# Changing a minibinder at a greasy helical site on UPF0102 protein ID47_10260

A phenylalanine near the end of a helix is the landmark of this site on UPF0102 protein ID47_10260, from Alphaproteobacteria; the chain shown may be one domain of it. A 63-residue, three-helix minibinder is modelled against it. Every structure and binding effect described here is a computed prediction, and nothing has been measured.

Target sequence: MKWTSYTKGLAAEYLASLFLLFKGYIPQARRYKTPWGEIDLIVKRGKTLVFVEVKKRKYLNCGLEAITAKQRKRIEKAGQVYLGSVNIDFNTVRFDVVIATPKRFYHLKDAWRTV
Starting binder: MKRLKKLIAQIVEKMENEFNPKDALKILKEAYEKLKKESDANSPHAKIALKLLEEIIKILEKI

Backbone model:
């Protein structure tokens, strides 16, 4: 059986949300859009707020590529907009990547940091 | 609640090791039925989990 690219994309996002939920990360927003970019998932575990990029790849090695400095900045700016729009209890911000392949999911915690 | 927690751990392990849609579908349907029968199924966390499970099961059944 073969998934269409649309079905794979939709399934990967929902499965990533469930995957993170089962690891204790409570969904806050999905596809949060700003003029400067979009954050795929925003989740929270305890006082840790996590901005998540979901990468859909055929193989892990395709997904291990570093996120470009430009993309990191776009996600960080969208995250700043999000933080200004909400009043939630948090003390840590983290940036994670979930790589969805047809065979398994990879959760890369703390994939990059702002200084 | 211990059995649901174990089932959840099995789902995470499958997704991190070898994800087969048919095997995952069976486990996800079992998790859905168990969560739906829990005494706190109307909690905010349970409602989120049930909705996500319904959508995923629907998608995986189309394969």
């Amino acid at each position: 059986m073969k998934w269409t690219s649309y079905t794979k994309g939709l399934a990967a996002e929902y499965l990533a949300s469930l995957f993170l939920l089962f690891k204790g990360y409570i969904p806050q927003a999905r596809r949060y859009k700003t003029p400067w970019g979009e954050i795929d998932l925003i989740v929270k575990r305890g006082k840790t707020l996590v901005f998540v990029e979901v990468k859909k790849r055929k193989y892990l090695n395709c997904g291990l590529e570093a996120i470009t400095a430009k993309q990191r900045k776009r996600i960080e700016k969208a995250g700043q907009v999000y933080l200004g729009s909400v009043n939630i209890d948090f003390n840590t911000v983290r940036f994670d990547v979930v790589i969805a392949t047809p065979k398994r999911f990879y959760h890369l915690k703390d994939a990059w940091r702002t200084v | 609640m211990k059995r649901l927690k174990k089932l959840i751990a099995q789902i995470v392990e499958k997704m991190e090791n070898e994800f087969n849609p048919k095997d995952a579908l069976k486990i996800l349907k079992e998790a859905y039925e168990k969560l739906k029968k829990e005494s706190d199924a109307n909690s905010p966390h349970a409602k989120i989990a049930l909705k996500l499970l319904e959508e995923i099961i629907k998608i995986l059944e189309k394969i």

The landmark is the target's F22. In the starting model, the binder's helix 1 covers it with I8, I11 and V12, while E16 pairs with the target's K23. The binder's helix 3 lies along the target's L10, A11, Y14, L15 and L18. Between helices 1 and 2, the binder's F19 sits in a loop against the target's L15.

## 1. E16M and I59N

Problem: On the starting design, helix 1 takes E16M and helix 3 takes I59N. What happens when a charge becomes greasy and a greasy residue becomes polar?

Solution: The variant is predicted to leave binding about the same, so the start remains the running best. E16 loses its salt bridge with the target's K23, but M16 packs against A100, T101 and P102. I59 covered L10, A11 and Y14; N59 keeps L10 and hydrogen-bonds to Y14. New contacts may offset lost ones, though the pair hides each mutation's share.

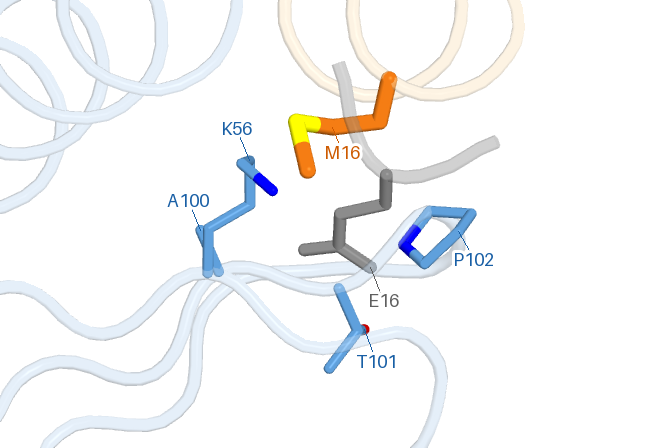
Close-up of E16M near the target's K56, A100, T101 and P102, with the old binder laid onto the new pose; old side chain gray, new one orange, target residues blue. Each close-up shows one of several predicted models, with close polar atoms joined by dashes; the description keeps to bonds found in a majority of the models.

## 2. E18M and E55A

Problem: Two glutamates go, E18M in the loop after helix 1 and E55A in helix 3. Does the interface need them?

Solution: This variant is predicted to impair binding, and the running best stands. E18 only grazes the target's K103 and R104, while E55 rests on Y14. The model finds no trustworthy placement for the variant, so its contacts can't explain the result. Losing negative charge near K103 and R104 may contribute, but the mutations are not separated.

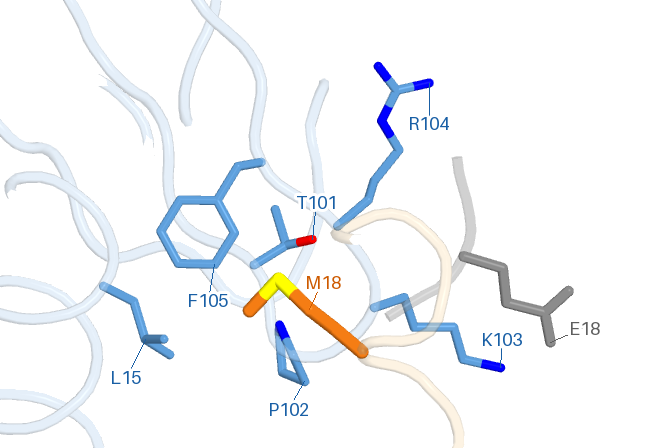
Close-up of E18M near the target's L15, T101, P102, K103, R104 and F105, with the variant laid onto the earlier design's pose.

## 3. P21I

Problem: P21, in helix 2, packs on the target's W3. Can isoleucine take its place?

Solution: Binding is predicted to stay about the same, and the running best is unchanged. I21 still packs on W3, probably because one greasy side chain can stand in for another here.

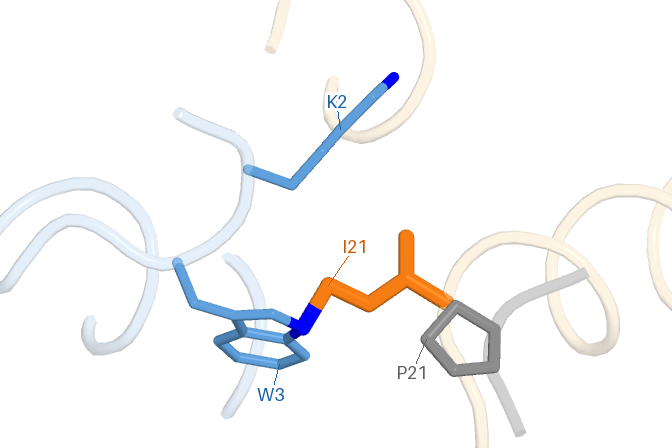
Close-up of P21I near the target's K2 and W3.

## 4. F19Y

Problem: The mutation F19Y adds a hydroxyl to the binder's loop phenylalanine. Does the loop accept it?

Solution: Little change is predicted in binding, so the running best stays. Yet the contacts move: F19 packs on the target's L15 and shares a backbone hydrogen bond with K103, whereas Y19 only grazes M1 and W3. Those losses don't explain the steady outcome. Tyrosine does keep the aromatic ring.

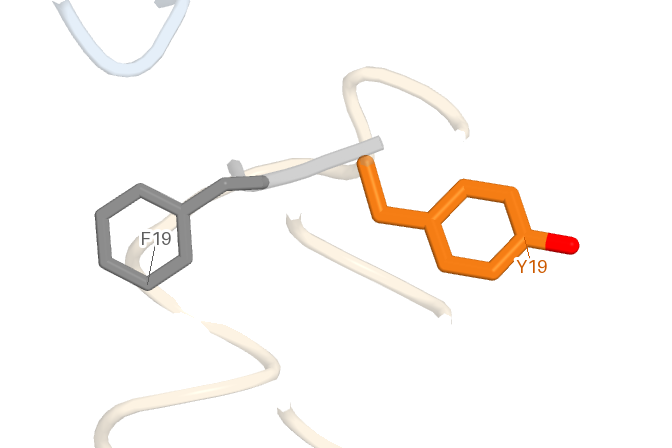
Close-up of F19Y, with the old binder laid onto the new pose; no target residue is close enough to be drawn.

## 5. V12I and A24M

Problem: Two side chains grow, V12I in helix 1 and A24M in helix 2. Does the added bulk matter?

Solution: This variant is predicted to improve binding greatly, and both mutations carry forward in the new running best. I12 keeps V12's packing on the target's F22 but not on K23. Position 24 has no steady target contact before or after, and P21 loses W3. Extra greasy bulk beside F22 may help, but the contacts don't account for so large a gain, and neither mutation can claim it alone.

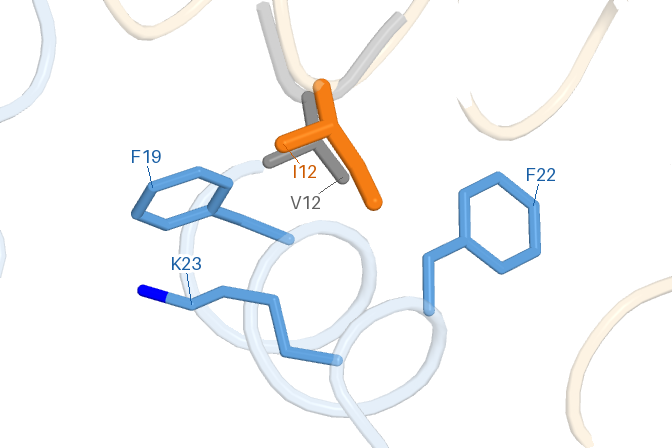
Close-up of V12I near the target's F19, F22 and K23.

## 6. M15G and I59A

Problem: Two greasy side chains are cut back, M15G in helix 1 and I59A in helix 3. Can the interface spare them?

Solution: The pair is predicted to impair binding greatly, so the running best holds. M15 packs on the target's L15, F19 and F105 and shares a backbone hydrogen bond with F105; I59 covers L10, A11 and Y14. The variant has no reliable modelled placement. Lost greasy surface is a likely cause, with the blame undivided.

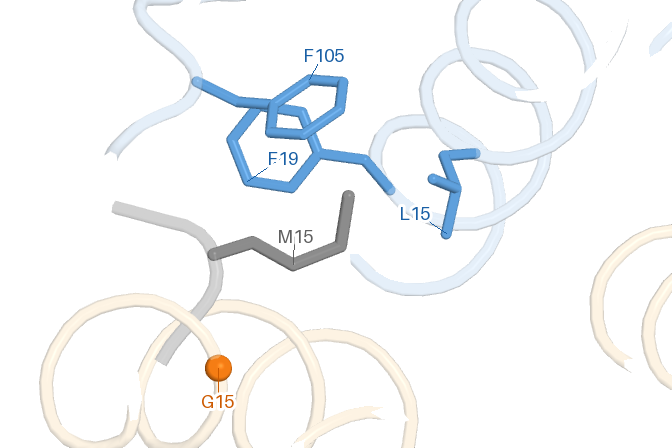
Close-up of M15G near the target's L15, F19 and F105, with the variant laid onto the earlier design's pose.

## 7. F19V

Problem: In the running best, the binder's F19 packs on the target's L15, K103 and F105. What if F19V leaves a smaller, non-aromatic side chain?

Solution: F19V is predicted to impair binding greatly and is not kept. V19 has no steady target contact, and the whole pose shifts. The binder's M1, L4 and K5 move onto the target's F22, replacing I11 and I12, while M15 leaves the target's F19. Valine is probably too small to do the ring's job.

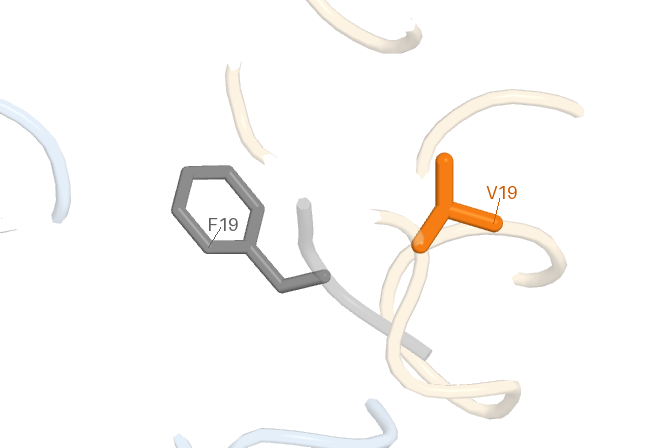
Close-up of F19V, with the old binder laid onto the new pose; no target residue is close enough to be drawn.

## 8. N17E and L52M

Problem: N17E adds a negative charge in helix 1, and L52M gives helix 3 a more flexible side chain. How do they fare together?

Solution: They are predicted to impair binding, leaving the running best in place. Position 17 grazes the target's K103 and R104 either way. M52 keeps L52's packing on S17 and L18, gives up Y14, and gains L21 and P27; the binder's L28 also reaches L18. These contacts don't explain the loss, nor say which mutation causes it.

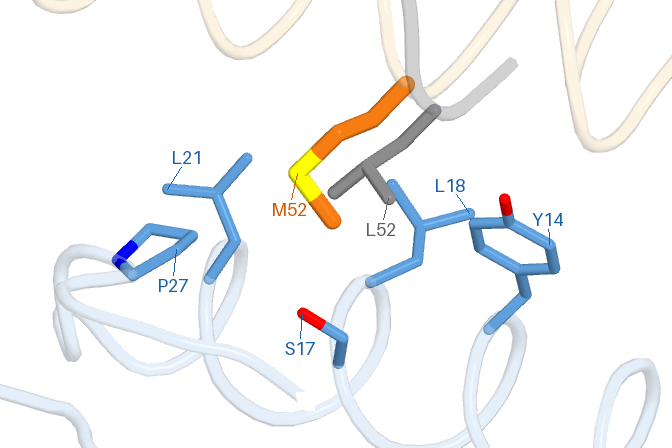
Close-up of L52M near the target's Y14, S17, L18, L21 and P27.

## 9. H45F

Problem: H45, in helix 3, packs on the target's I26. What does the mutation H45F do?

Solution: H45F is predicted to improve binding and becomes part of the new running best. F45 leaves I26 and packs on the target's L21 and F22, while I12 regains K23. A greasy aromatic ring likely suits L21 and F22 better than the more polar histidine.

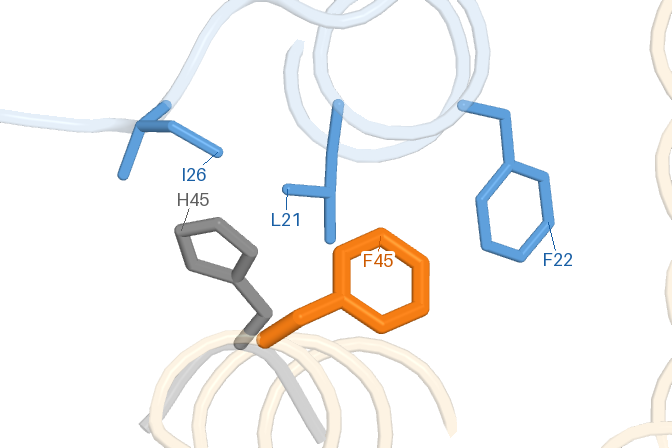
Close-up of H45F near the target's L21, F22 and I26.

## 10. I56F

Problem: I56 sits in helix 3 against the target's Y14, L15 and L18. Is there room for phenylalanine?

Solution: I56F is predicted to impair binding, so isoleucine stays. F56 keeps L15 and L18 but loses Y14. The binder's F19 also loses L15, F105 and its backbone hydrogen bond with K103. New contacts, E18 on K103, L53 on F22 and I59 on L15, don't make up for this. The larger ring may crowd its surroundings.

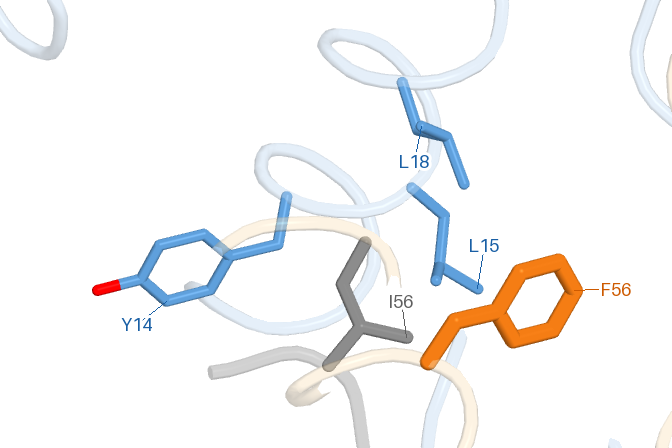
Close-up of I56F near the target's Y14, L15 and L18.

## 11. N20D

Problem: N20, in the loop, has no steady target contact. Does a negative charge there, N20D, change anything?

Solution: Binding is predicted to remain about the same, and the running best is kept. D20 makes no steady target contact either, which fits a position outside the interface.

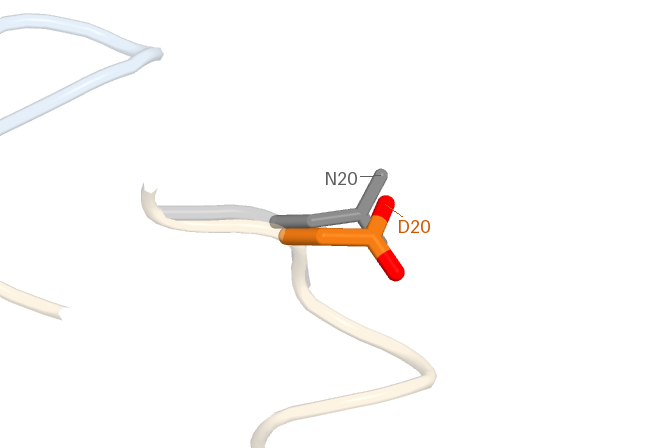
Close-up of N20D; no target residue is close enough to be drawn.

## 12. L52P

Problem: L52 packs on the target's Y14, S17 and L18 from within helix 3. What if it becomes proline, as L52P?

Solution: The mutation is predicted to impair binding and is dropped. P52 has no steady target contact, and nearby I48 loses P27, though the binder's L28 gains L18. Proline fits poorly inside a helix, which may disturb this stretch.

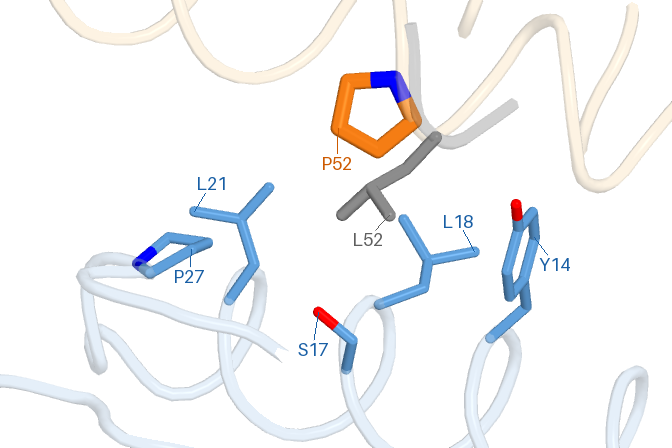
Close-up of L52P near the target's Y14, S17, L18, L21 and P27.

## 13. K22D and I56F

Problem: I56F returns, now with K22D reversing a charge in helix 2. Does the partner alter its effect?

Solution: Together they are predicted to impair binding greatly, a larger loss than I56F alone against the same running best, which stays. F56 again gives up Y14, and L53 gains F22. K22D seems to add harm, but position 22 has no steady target contact before or after, so the contacts don't show why.

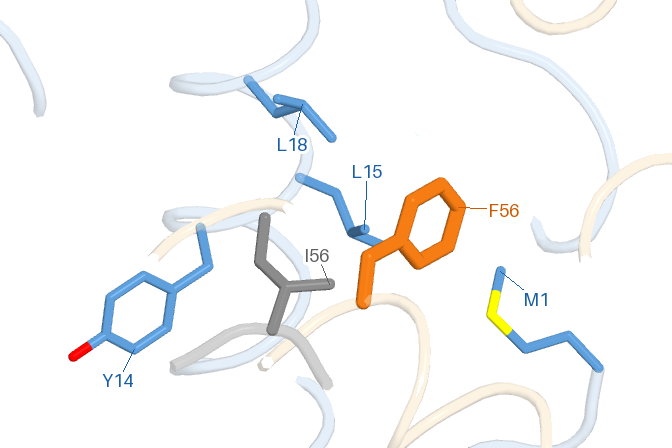
Close-up of I56F near the target's M1, Y14, L15 and L18.

## 14. N20D and P21V

Problem: N20D also returns, this time beside P21V in helix 2. Can valine hold the target's W3?

Solution: The variant is predicted to impair binding, and the running best stays. V21 loses P21's packing on W3. Since N20D alone changes little, P21V is the likelier cause; valine, shorter than the isoleucine tolerated earlier, may not reach.

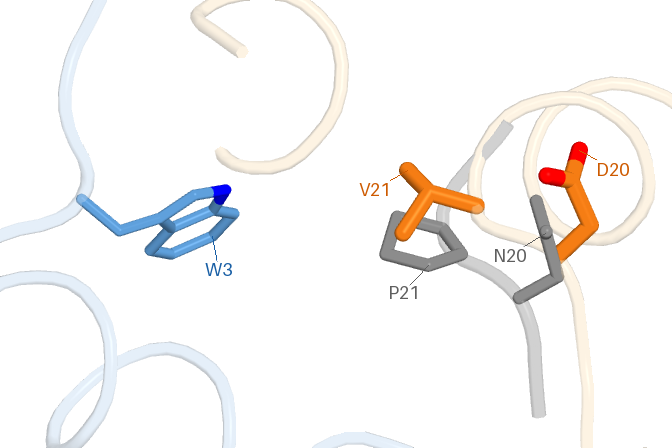
Close-up of P21V and N20D near the target's W3.

## 15. F19A

Problem: F19A strips the binder's loop residue down to a methyl group. What becomes of the pose?

Solution: F19A is predicted to impair binding greatly, so the running best keeps its phenylalanine. A19 only grazes the target's W3, and the pose shifts: I8, I11 and I12 all leave F22, while M24 picks up W3. As with valine, too little side chain probably remains.

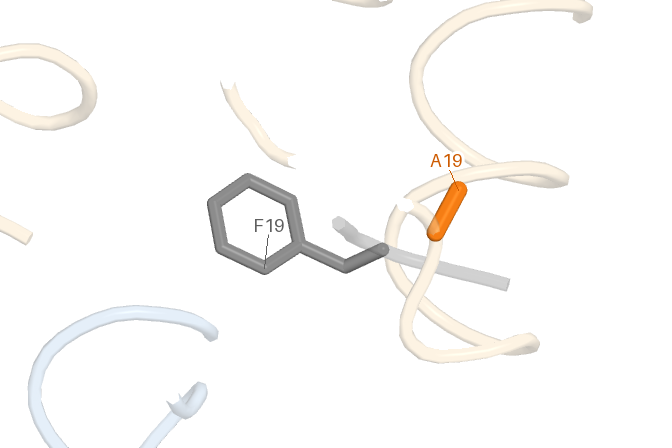
Close-up of F19A, with the old binder laid onto the new pose; no target residue is close enough to be drawn.

## 16. E16A

Problem: E16 packs on the target's F19 and forms a salt bridge with K23. What if E16A removes both charge and length?

Solution: A great loss of binding is predicted, and E16 stays in the running best. A16 touches P102 instead, and the pose shifts: I11 and I12 leave F22, I12 also leaves K23, and K5 moves onto F22. Alanine can neither pair with K23 nor offer the bulk that methionine brought in the first variant.

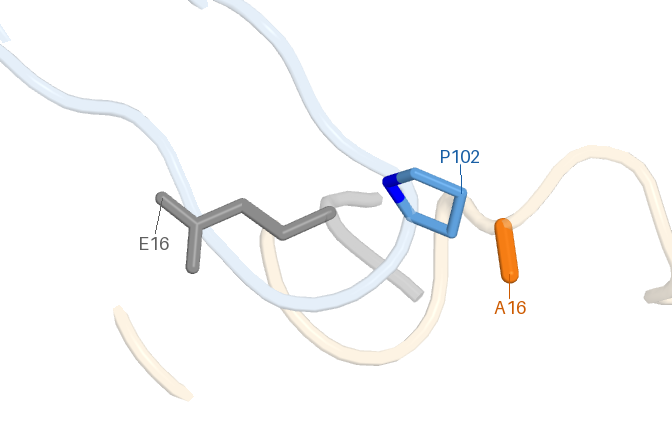
Close-up of E16A near the target's P102, with the old binder laid onto the new pose.

## 17. I8V and F19K

Problem: I8V trims a helix 1 side chain, while F19K puts a positive charge in the loop. Will the interface hold?

Solution: This variant is predicted to impair binding greatly, and the running best is unchanged. V8 still packs on the target's F22. K19 loses L15, K103 and F105, keeping only a backbone hydrogen bond to W3. I11 leaves F22, I12 leaves K23, and M15 leaves the target's F19, despite new contacts from E16 to R104 and M24 to W3. A charged chain replacing a greasy ring is the likelier fault, though the two were not tested apart.

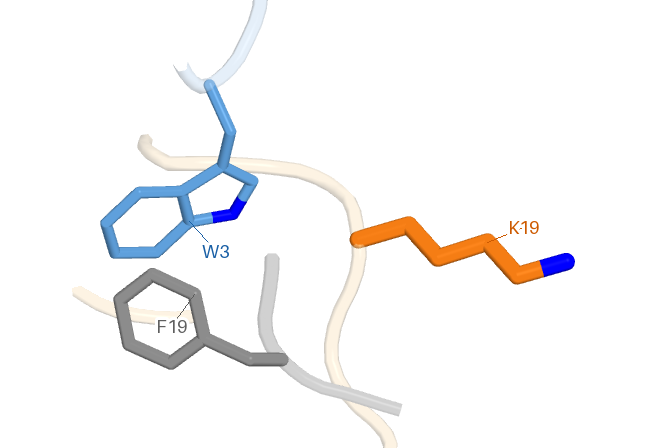
Close-up of F19K near the target's W3, with the old binder laid onto the new pose.

## The best design and what the site wants

The overall best is the starting design with V12I, A24M and H45F, predicted to bind far better than the start.

Final binder: MKRLKKLIAQIIEKMENEFNPKDMLKILKEAYEKLKKESDANSPFAKIALKLLEEIIKILEKI

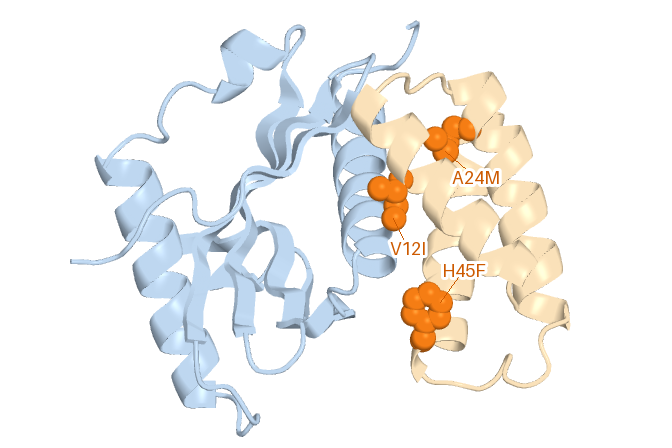
The whole final complex, target pale blue and binder pale orange, with the side chains that differ from the start as orange spheres.

The predictions favor a greasy cover over the target's F22: I8, I11 and I12 from helix 1, joined by an aromatic F45 from helix 3. V12I came with A24M, so its own value is unproven.

In the loop, position 19 wants an aromatic side chain. Tyrosine was tolerated on the starting design, whereas valine and alanine each cost a great deal, as did lysine alongside I8V. Position 16 is best left as glutamate, facing K23; alanine fails there, while methionine was tolerated only alongside I59N.

Along helix 3, the predictions favor isoleucine at 56 and leucine at 52, against the target's Y14, L15, S17 and L18. Avoid phenylalanine at 56 and proline at 52. Position 21 needs a side chain that keeps hold of W3, as proline and isoleucine do. Cutting back M15 and I59 together is also disfavored, though which matters more remains open.